Designing a minibinder against a Leptospira anti-sigma factor antagonist

A glycine sits within a helix at the binding site of this target, an anti-sigma factor antagonist from Leptospira. Having no side chain, it leaves a dip among its largely hydrophobic neighbours. All structures and outcomes here are computed predictions, untested by experiment.

Target sequence: MSGKERVVISLNYEVLNGDHENLRAFLNSHLEGSPSLVVLDLQEVQVLTSIALGALVAFANRLRSQGTRLETVNVSPKLLEIIKIVSLDQTLGIR

Starting binder, 93 residues: SEEELKTALEFVEVMAEIIRLGGIEELWKLVSPSLFAAAAAMTAALLMGGPVTLKDVEINLSFYTKKEQEEIKKDAEESLEKVKELAKKLAAQ

Predicted complex (target, then binder):
Amino acid sequence: MSGKERVVISLNYEVLNGDHENLRAFLNSHLEGSPSLVVLDLQEVQVLTSIALGALVAFANRLRSQGTRLETVNVSPKLLEIIKIVSLDQTLGIR
Amino acid sequence: SEEELKTALEFVEVMAEIIRLGGIEELWKLVSPSLFAAAAAMTAALLMGGPVTLKDVEINLSFYTKKEQEEIKKDAEESLEKVKELAKKLAAQ
């Protein structure tokens, strides 16, 4: 039996607004256990930069290509509205 | 090239304007799905009140393969005038 079914990635401004290569490495490090579900937790943030959001979208696309499910939770109402307006809500698996 | 990045940035800025004016459905008729998807993250950032610079465009494009980057930049160049005309029409209503 796989021991790693679900992983939660808690995102904050320090990691999201830091160097974009470090952000991508941080995200990818959570895939070492080959989880079947990845959950992005945005509880600590209210806005995203273009680079941060772009990195999350690229990560989501990678997970989809690998057959790994993605959910994104605790998205603030303002951020959620904008994600839906630009049609990224399904890409990011908004719950 | 810097000129291609400027074109892509201008596209993102016009896309954000169209969305503020309620024209996203008309926008989809003018642009490829690939261009729309690639621009969406940067457009969302503009809508949240953040800046998008030429460096941001370059970094965001770097998330795609070189083939995809060239297609996205080409599509942005080819659609820019049409999306600017759409923005003008919407603003005049």

The binder met the target mainly through its third and fourth helices. Each round mutated the best design so far and was compared with it, and only improvements were carried forward. Mutated residues are always the binder's.

Round 1 changed Ala41 to Leu in the third helix, where alanine touched target Leu53. The variant was predicted to bind far less avidly than the starting design. No reliable complex emerged, suggesting that leucine was too bulky for the space.

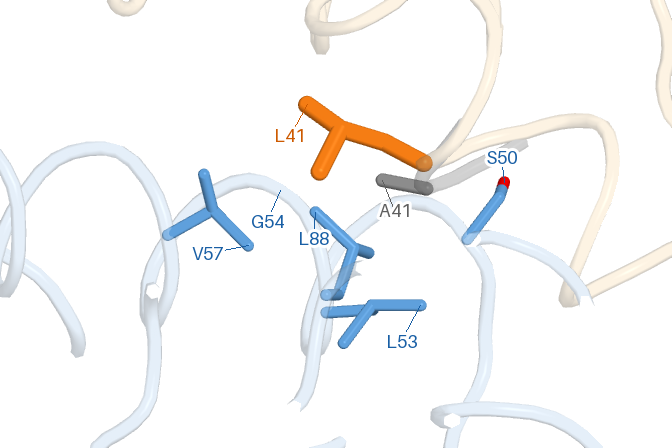
Ala41 to Leu, with the old side chain gray, the new one orange, and target residues including Leu53 and Gly54 blue. In every panel, a dashed line is a polar contact in that particular model; a bond that most other predictions lack is treated as absent in the text.

Round 2 changed Thr43 to Ala, also in the third helix, where threonine lay against target Val86. Predicted binding went up, and the mutation was kept. Alanine made no lasting contact, but binder Ile19 and Ile24 reached target Val86 and binder Phe36 met target Ser87, while binder Leu47 and Met48 lost contacts. The smaller residue probably let its neighbours settle around the valine.

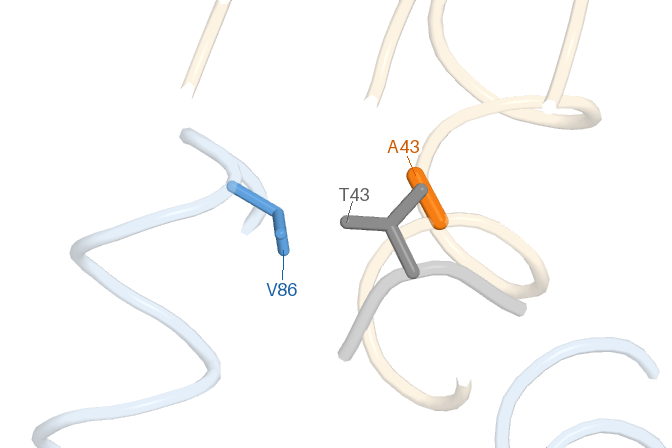
Thr43 to Ala beside target Val86.

Round 3 changed Ile19 to Lys in the first helix, where isoleucine touched target Val86. Modelled with the target, this seemed a weaker binder. Lysine hydrogen-bonded to the backbone of target Ile85, but binder Ile24 and Ala40 left target Val86. The new bond apparently did not repay the lost hydrophobic cover.

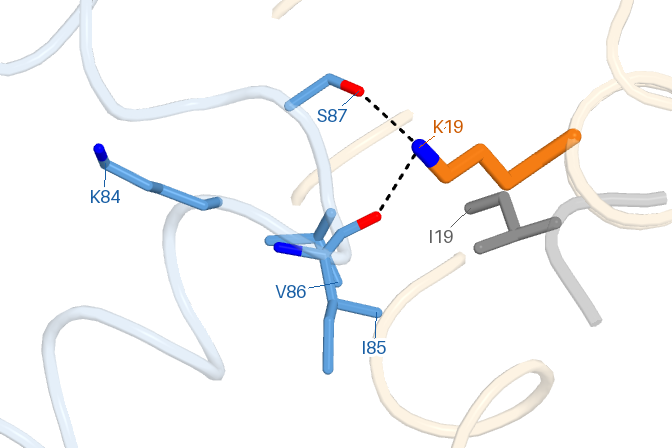
Ile19 to Lys near target Ile85 and Val86.

Round 4 changed Leu47 to Gly, removing a side chain that only grazed target Ile85 and Val86. The variant was expected to bind far less avidly. Glycine held no contact, and its flexibility may have destabilized the third helix.

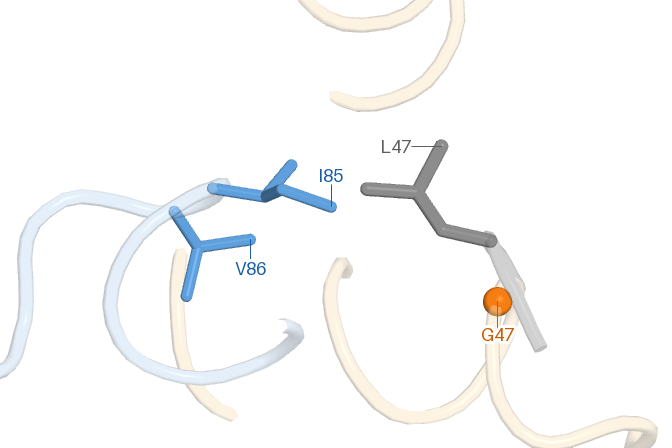
Leu47 to Gly near target Ile85 and Val86.

Round 5 changed Met42 to Tyr in the third helix, where methionine brushed target Ser50. Computed binding fell sharply. Tyrosine found no steady partner, and binder Ala45 and Phe63 lost target Ser50 and Ala58, respectively. The rigid ring may have disturbed how the helices sat.

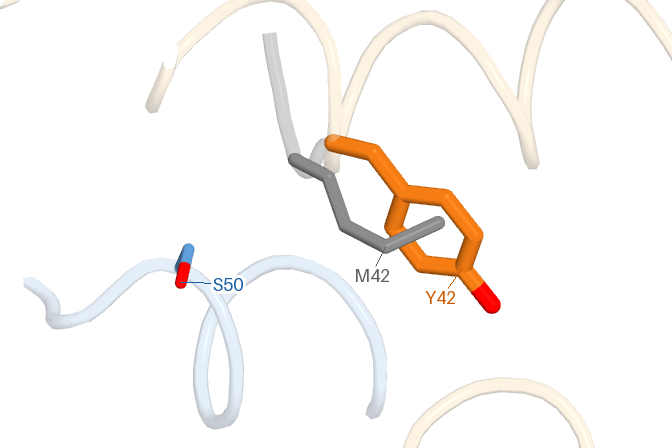
Met42 to Tyr beside target Ser50.

Round 6 changed Ala41 to Ser at the contact with target Leu53. The modelled variant appeared to be a weaker binder. Serine kept that contact, so the likely cost was burying a hydroxyl against a hydrophobic surface.

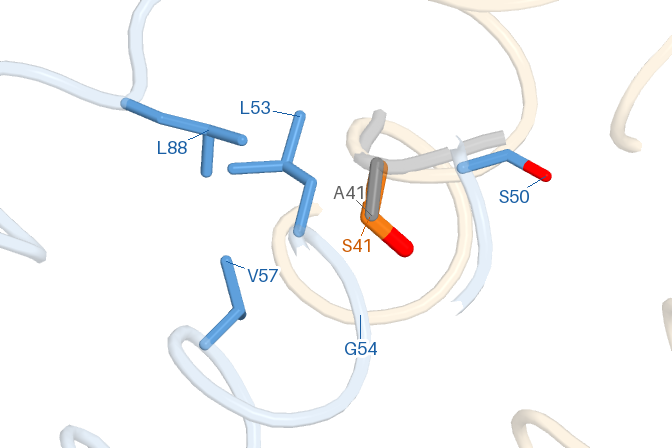
Ala41 to Ser near target Leu53, Val57 and Leu88.

Round 7 combined Phe36 to Met with Ala41 to Ile, at third-helix positions touching target Ser87 and Leu53, respectively. The variant was predicted to bind far less avidly. It had no dependable placement on the target. Crowding at position 41 would agree with round 1, though the two mutations were not separated.

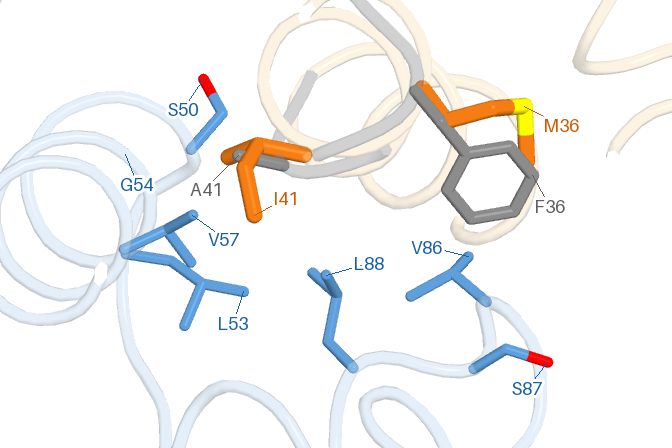
Phe36 to Met and Ala41 to Ile near target Leu53, Val86 and Ser87.

Round 8 changed Ala45 to Asp in the third helix, where alanine rested on target Ser50. Predicted binding dropped steeply. Aspartate hydrogen-bonded to that serine, while binder Phe63 lost target Ala58. Stripping water from the charge probably cost more than the bond returned.

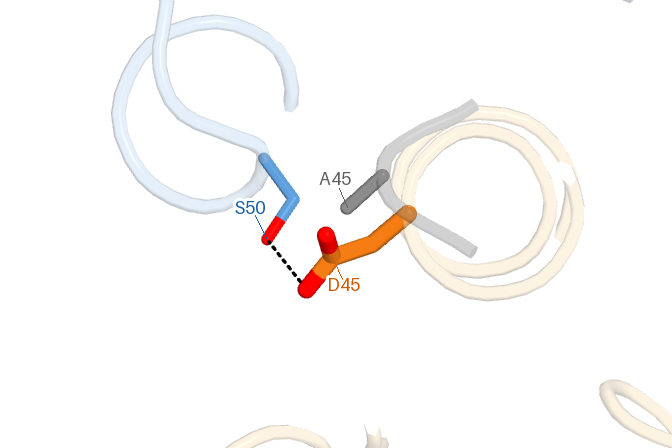
Ala45 to Asp beside target Ser50.

Round 9 changed Phe63 to Leu in the fourth helix, where the ring spanned target His20, Arg24, Ile51, Gly54, Ala55 and Ala58. In the model, this looked a much weaker binder. Leucine reached only target Gly54 and Ala55, suggesting that the shallow surface around the glycine needs a broad, flat side chain.

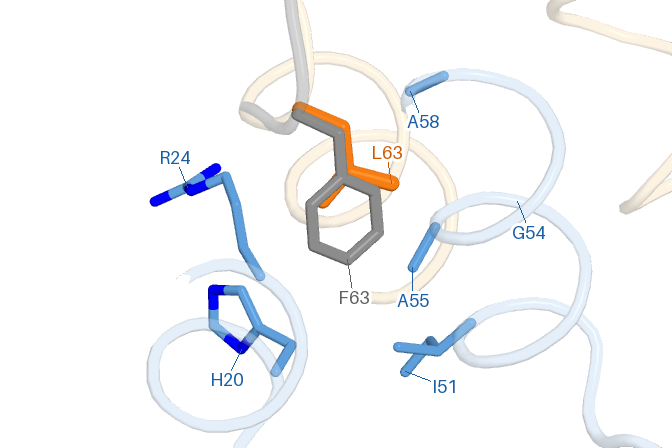
Phe63 to Leu among target His20, Arg24, Gly54 and Ala58.

Round 10 combined Ile59 to Val with Ser62 to Ala in the fourth helix. Isoleucine touched target His20 and Ile51, and the serine backbone hydrogen-bonded to target Arg24. The variant was expected to bind less avidly. Those contacts survived, although binder Ala40 lost target Val86. Looser packing by valine is plausible, but neither mutation was tested alone.

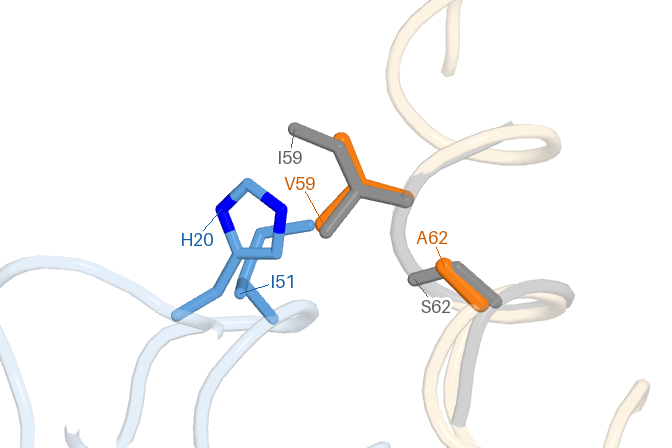
Ile59 to Val and Ser62 to Ala, with target His20 and Ile51.

Round 11 changed Met42 to Arg, again at the light contact with target Ser50. Computed binding went far down. Arginine hydrogen-bonded to that serine and touched target Ile51, but binder Phe63 slipped off target Gly54. As with tyrosine, a larger, more polar residue may have unsettled nearby packing.

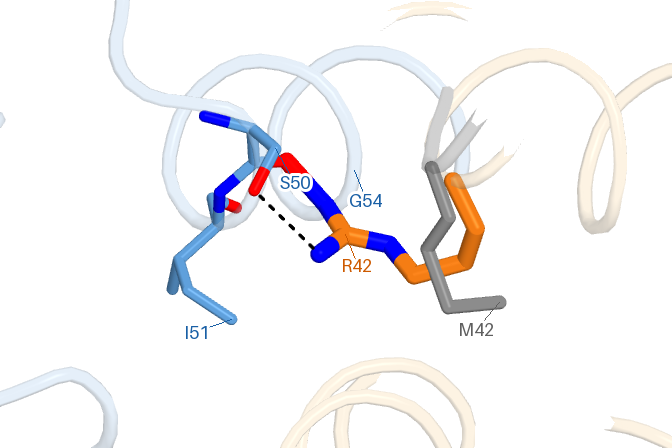
Met42 to Arg near target Ser50, Ile51 and Gly54.

Round 12 changed Asp56 to Leu in the fourth helix, where aspartate skimmed target Ser50 and Ile51. The modelled complex pointed to a weaker binder. Leucine settled against target Ile51, but binder Ile19 and Ala40 lost target Val86. The local gain may have shifted the binder away from better contacts.

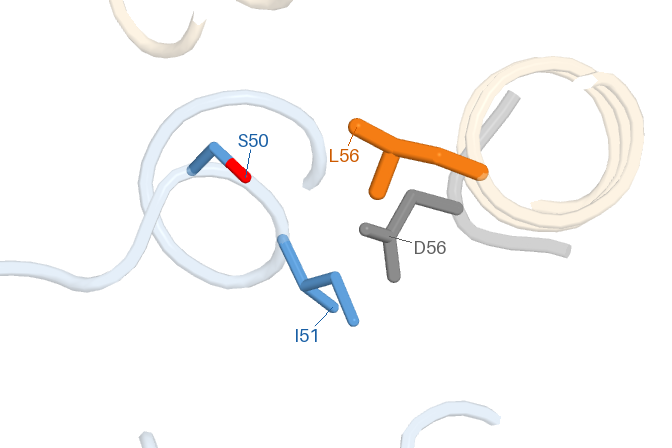
Asp56 to Leu beside target Ser50 and Ile51.

Round 13 combined Leu47 to Lys with Ile59 to Trp. Leucine grazed target Ile85 and Val86, while isoleucine lay against target His20 and Ile51. The variant was predicted to bind far less avidly. No trustworthy complex formed, and the new charge, the large ring or both could have been responsible.

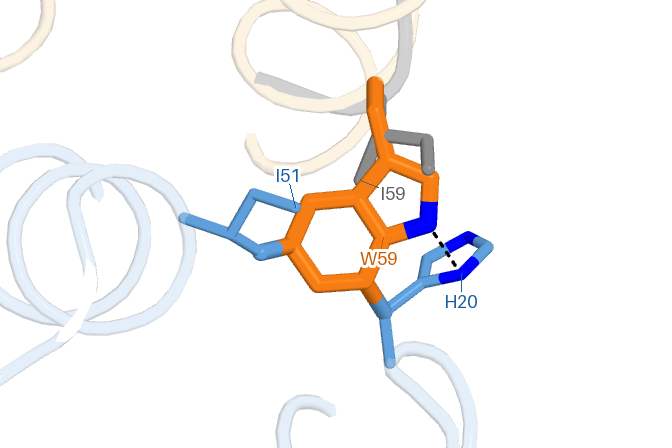
Ile59 to Trp near target His20 and Ile51.

Round 14 combined Ala44 to Leu in the third helix with Asn60 to Trp in the fourth. Alanine touched target Val86, and asparagine brushed target Ser50, Ile51 and Gly54. Predicted binding went down. Leucine added target Ile82 and tryptophan engaged target Ser50 and Ile51, but binder Ile19, Ala45 and Met48 lost contacts. The added bulk probably displaced existing packing.

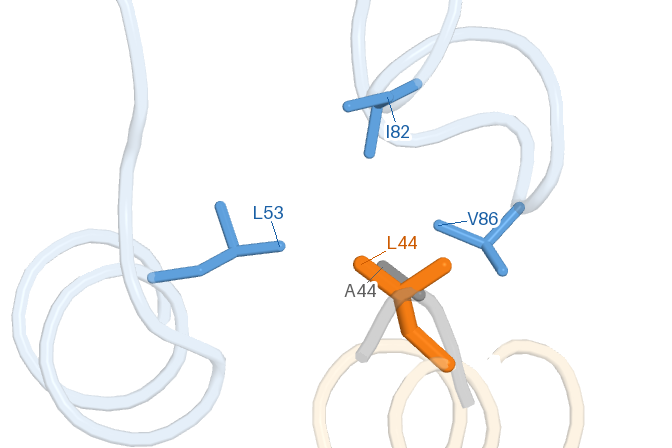
Ala44 to Leu near target Leu53, Ile82 and Val86.

Round 15 combined Ala40 to Glu with Ala44 to Met. Both alanines touched target Val86, and Ala40 also met target Leu88. As modelled, this seemed a far weaker binder. No convincing arrangement emerged, perhaps because charge and bulk together suited this close hydrophobic contact poorly.

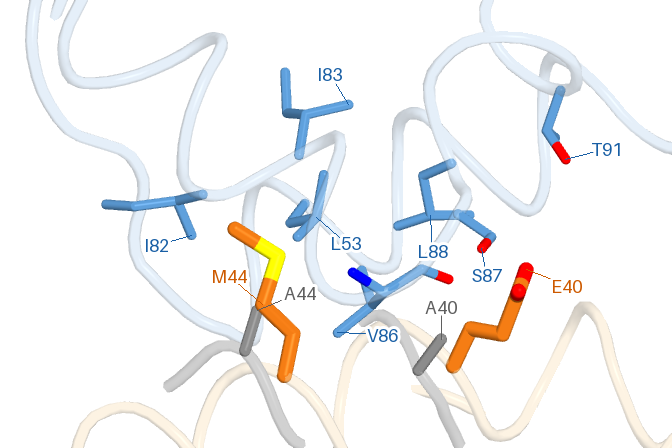
Ala40 to Glu and Ala44 to Met near target Ile82, Val86 and Leu88.

Round 16 changed Ala37 to Asp in the third helix, where alanine scarcely reached target Val57, Asn61 and Leu88. The variant was predicted to bind more avidly and became the best design so far. Aspartate lay against target Val57, Leu88 and Thr91 and hydrogen-bonded to the threonine. This spot apparently offered both room and a polar partner.

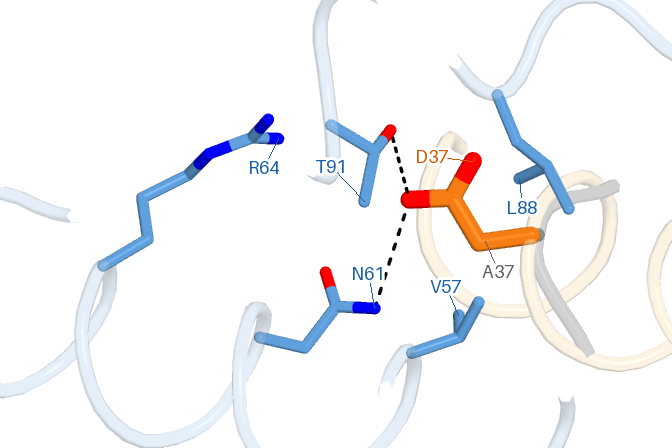
Ala37 to Asp among target Val57, Asn61, Leu88 and Thr91.

Round 17 combined Trp28 to Lys in the second helix with Ala41 to Pro. Tryptophan had no regular target contact, and alanine touched target Leu53. Computed binding rose, and both mutations were kept. Lysine hydrogen-bonded to target Ser87, and proline met target Leu53, Gly54, Val57 and Leu88. Binder Phe36 gained target Val86, while binder Asp37 lost its packing against target Leu88 and Thr91. Proline often strains helices, but its compact ring may have fitted where leucine could not. Either mutation could have supplied the gain.

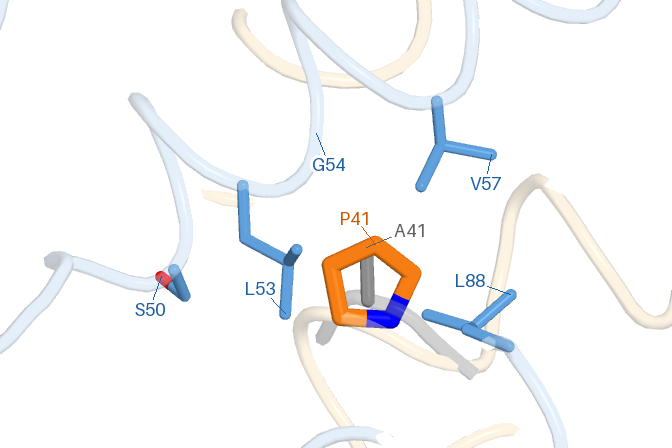
Ala41 to Pro among target Leu53, Gly54, Val57 and Leu88.

Round 18 changed Asn60 to Ser, where asparagine lightly touched target Ser50, Ile51 and Gly54. The modelled variant seemed no different as a binder and was not kept. Serine grazed target Ile51, and binder Pro41 and Phe63 lost some packing, apparently at little cost.

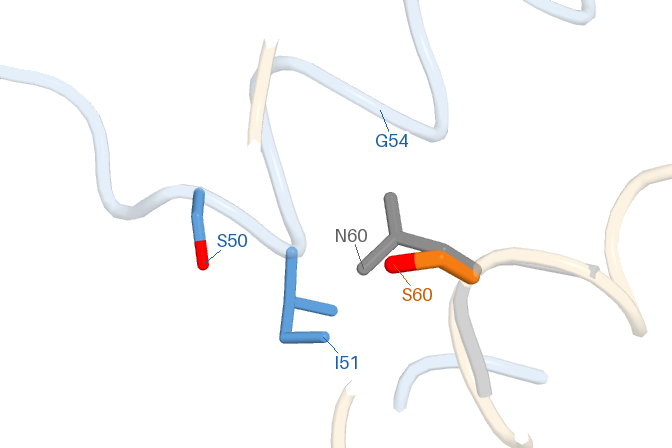
Asn60 to Ser near target Ser50, Ile51 and Gly54.

Round 19 changed Asp75 to Ala in the fifth helix, away from the target. The variant was expected to bind about as well as the best design so far and was not kept. Alanine also made no contact, which probably explains the result.

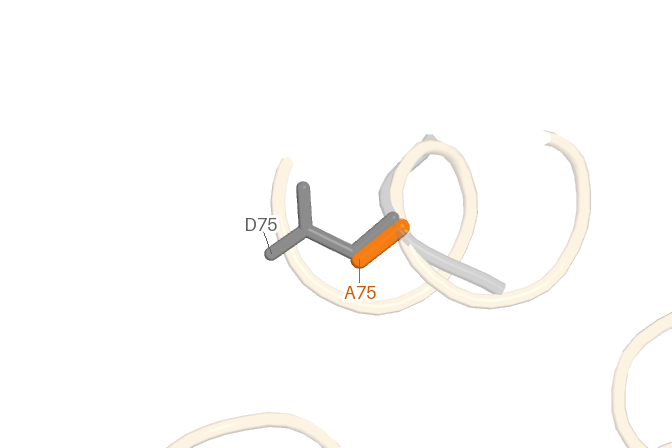
Asp75 to Ala, with no target residue close enough to draw.

The best design overall came from round 17 and carried Trp28 to Lys, Ala37 to Asp, Ala41 to Pro and Thr43 to Ala. It was predicted to bind far better than the start, with a confidently modelled interface.

Final sequence: SEEELKTALEFVEVMAEIIRLGGIEELKKLVSPSLFDAAAPMAAALLMGGPVTLKDVEINLSFYTKKEQEEIKKDAEESLEKVKELAKKLAAQ

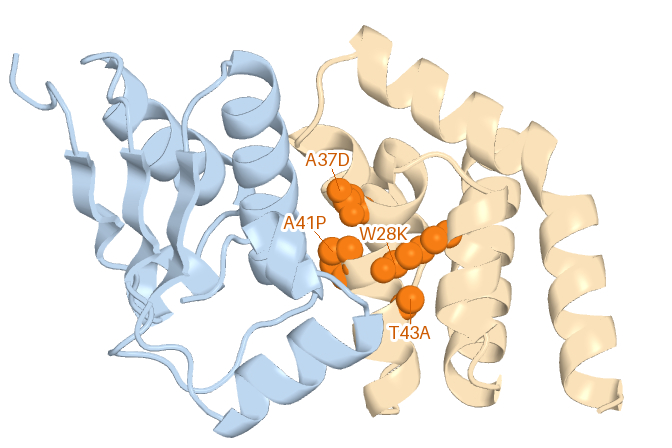
The final complex, with the target pale blue, the binder pale orange and the changed side chains as orange spheres.

The predictions favor a binder whose third helix presents compact, nonpolar residues: Ala40, Pro41 and Ala44 against the target patch of Leu53, Val57, Val86 and Leu88, with alanines at 43 and 45. Larger hydrophobic residues belong around them, with binder Ile24 and Phe36 on target Val86, binder Met48 on target Ile82, binder Ile59 on target His20 and Ile51, and especially binder Phe63 across target Gly54. Binder Ile19, Met42 and Leu47 are worth keeping despite their sparse contacts.

Polar groups are favored at the rim, where binder Lys28 bonded to target Ser87 and binder Asp37, in the final model, to target Asn61. The predictions discourage bulk or polarity at binder position 41, charge at 19, 42 or 45, glycine at 47, and any hydrogen bond gained at the expense of the central hydrophobic packing.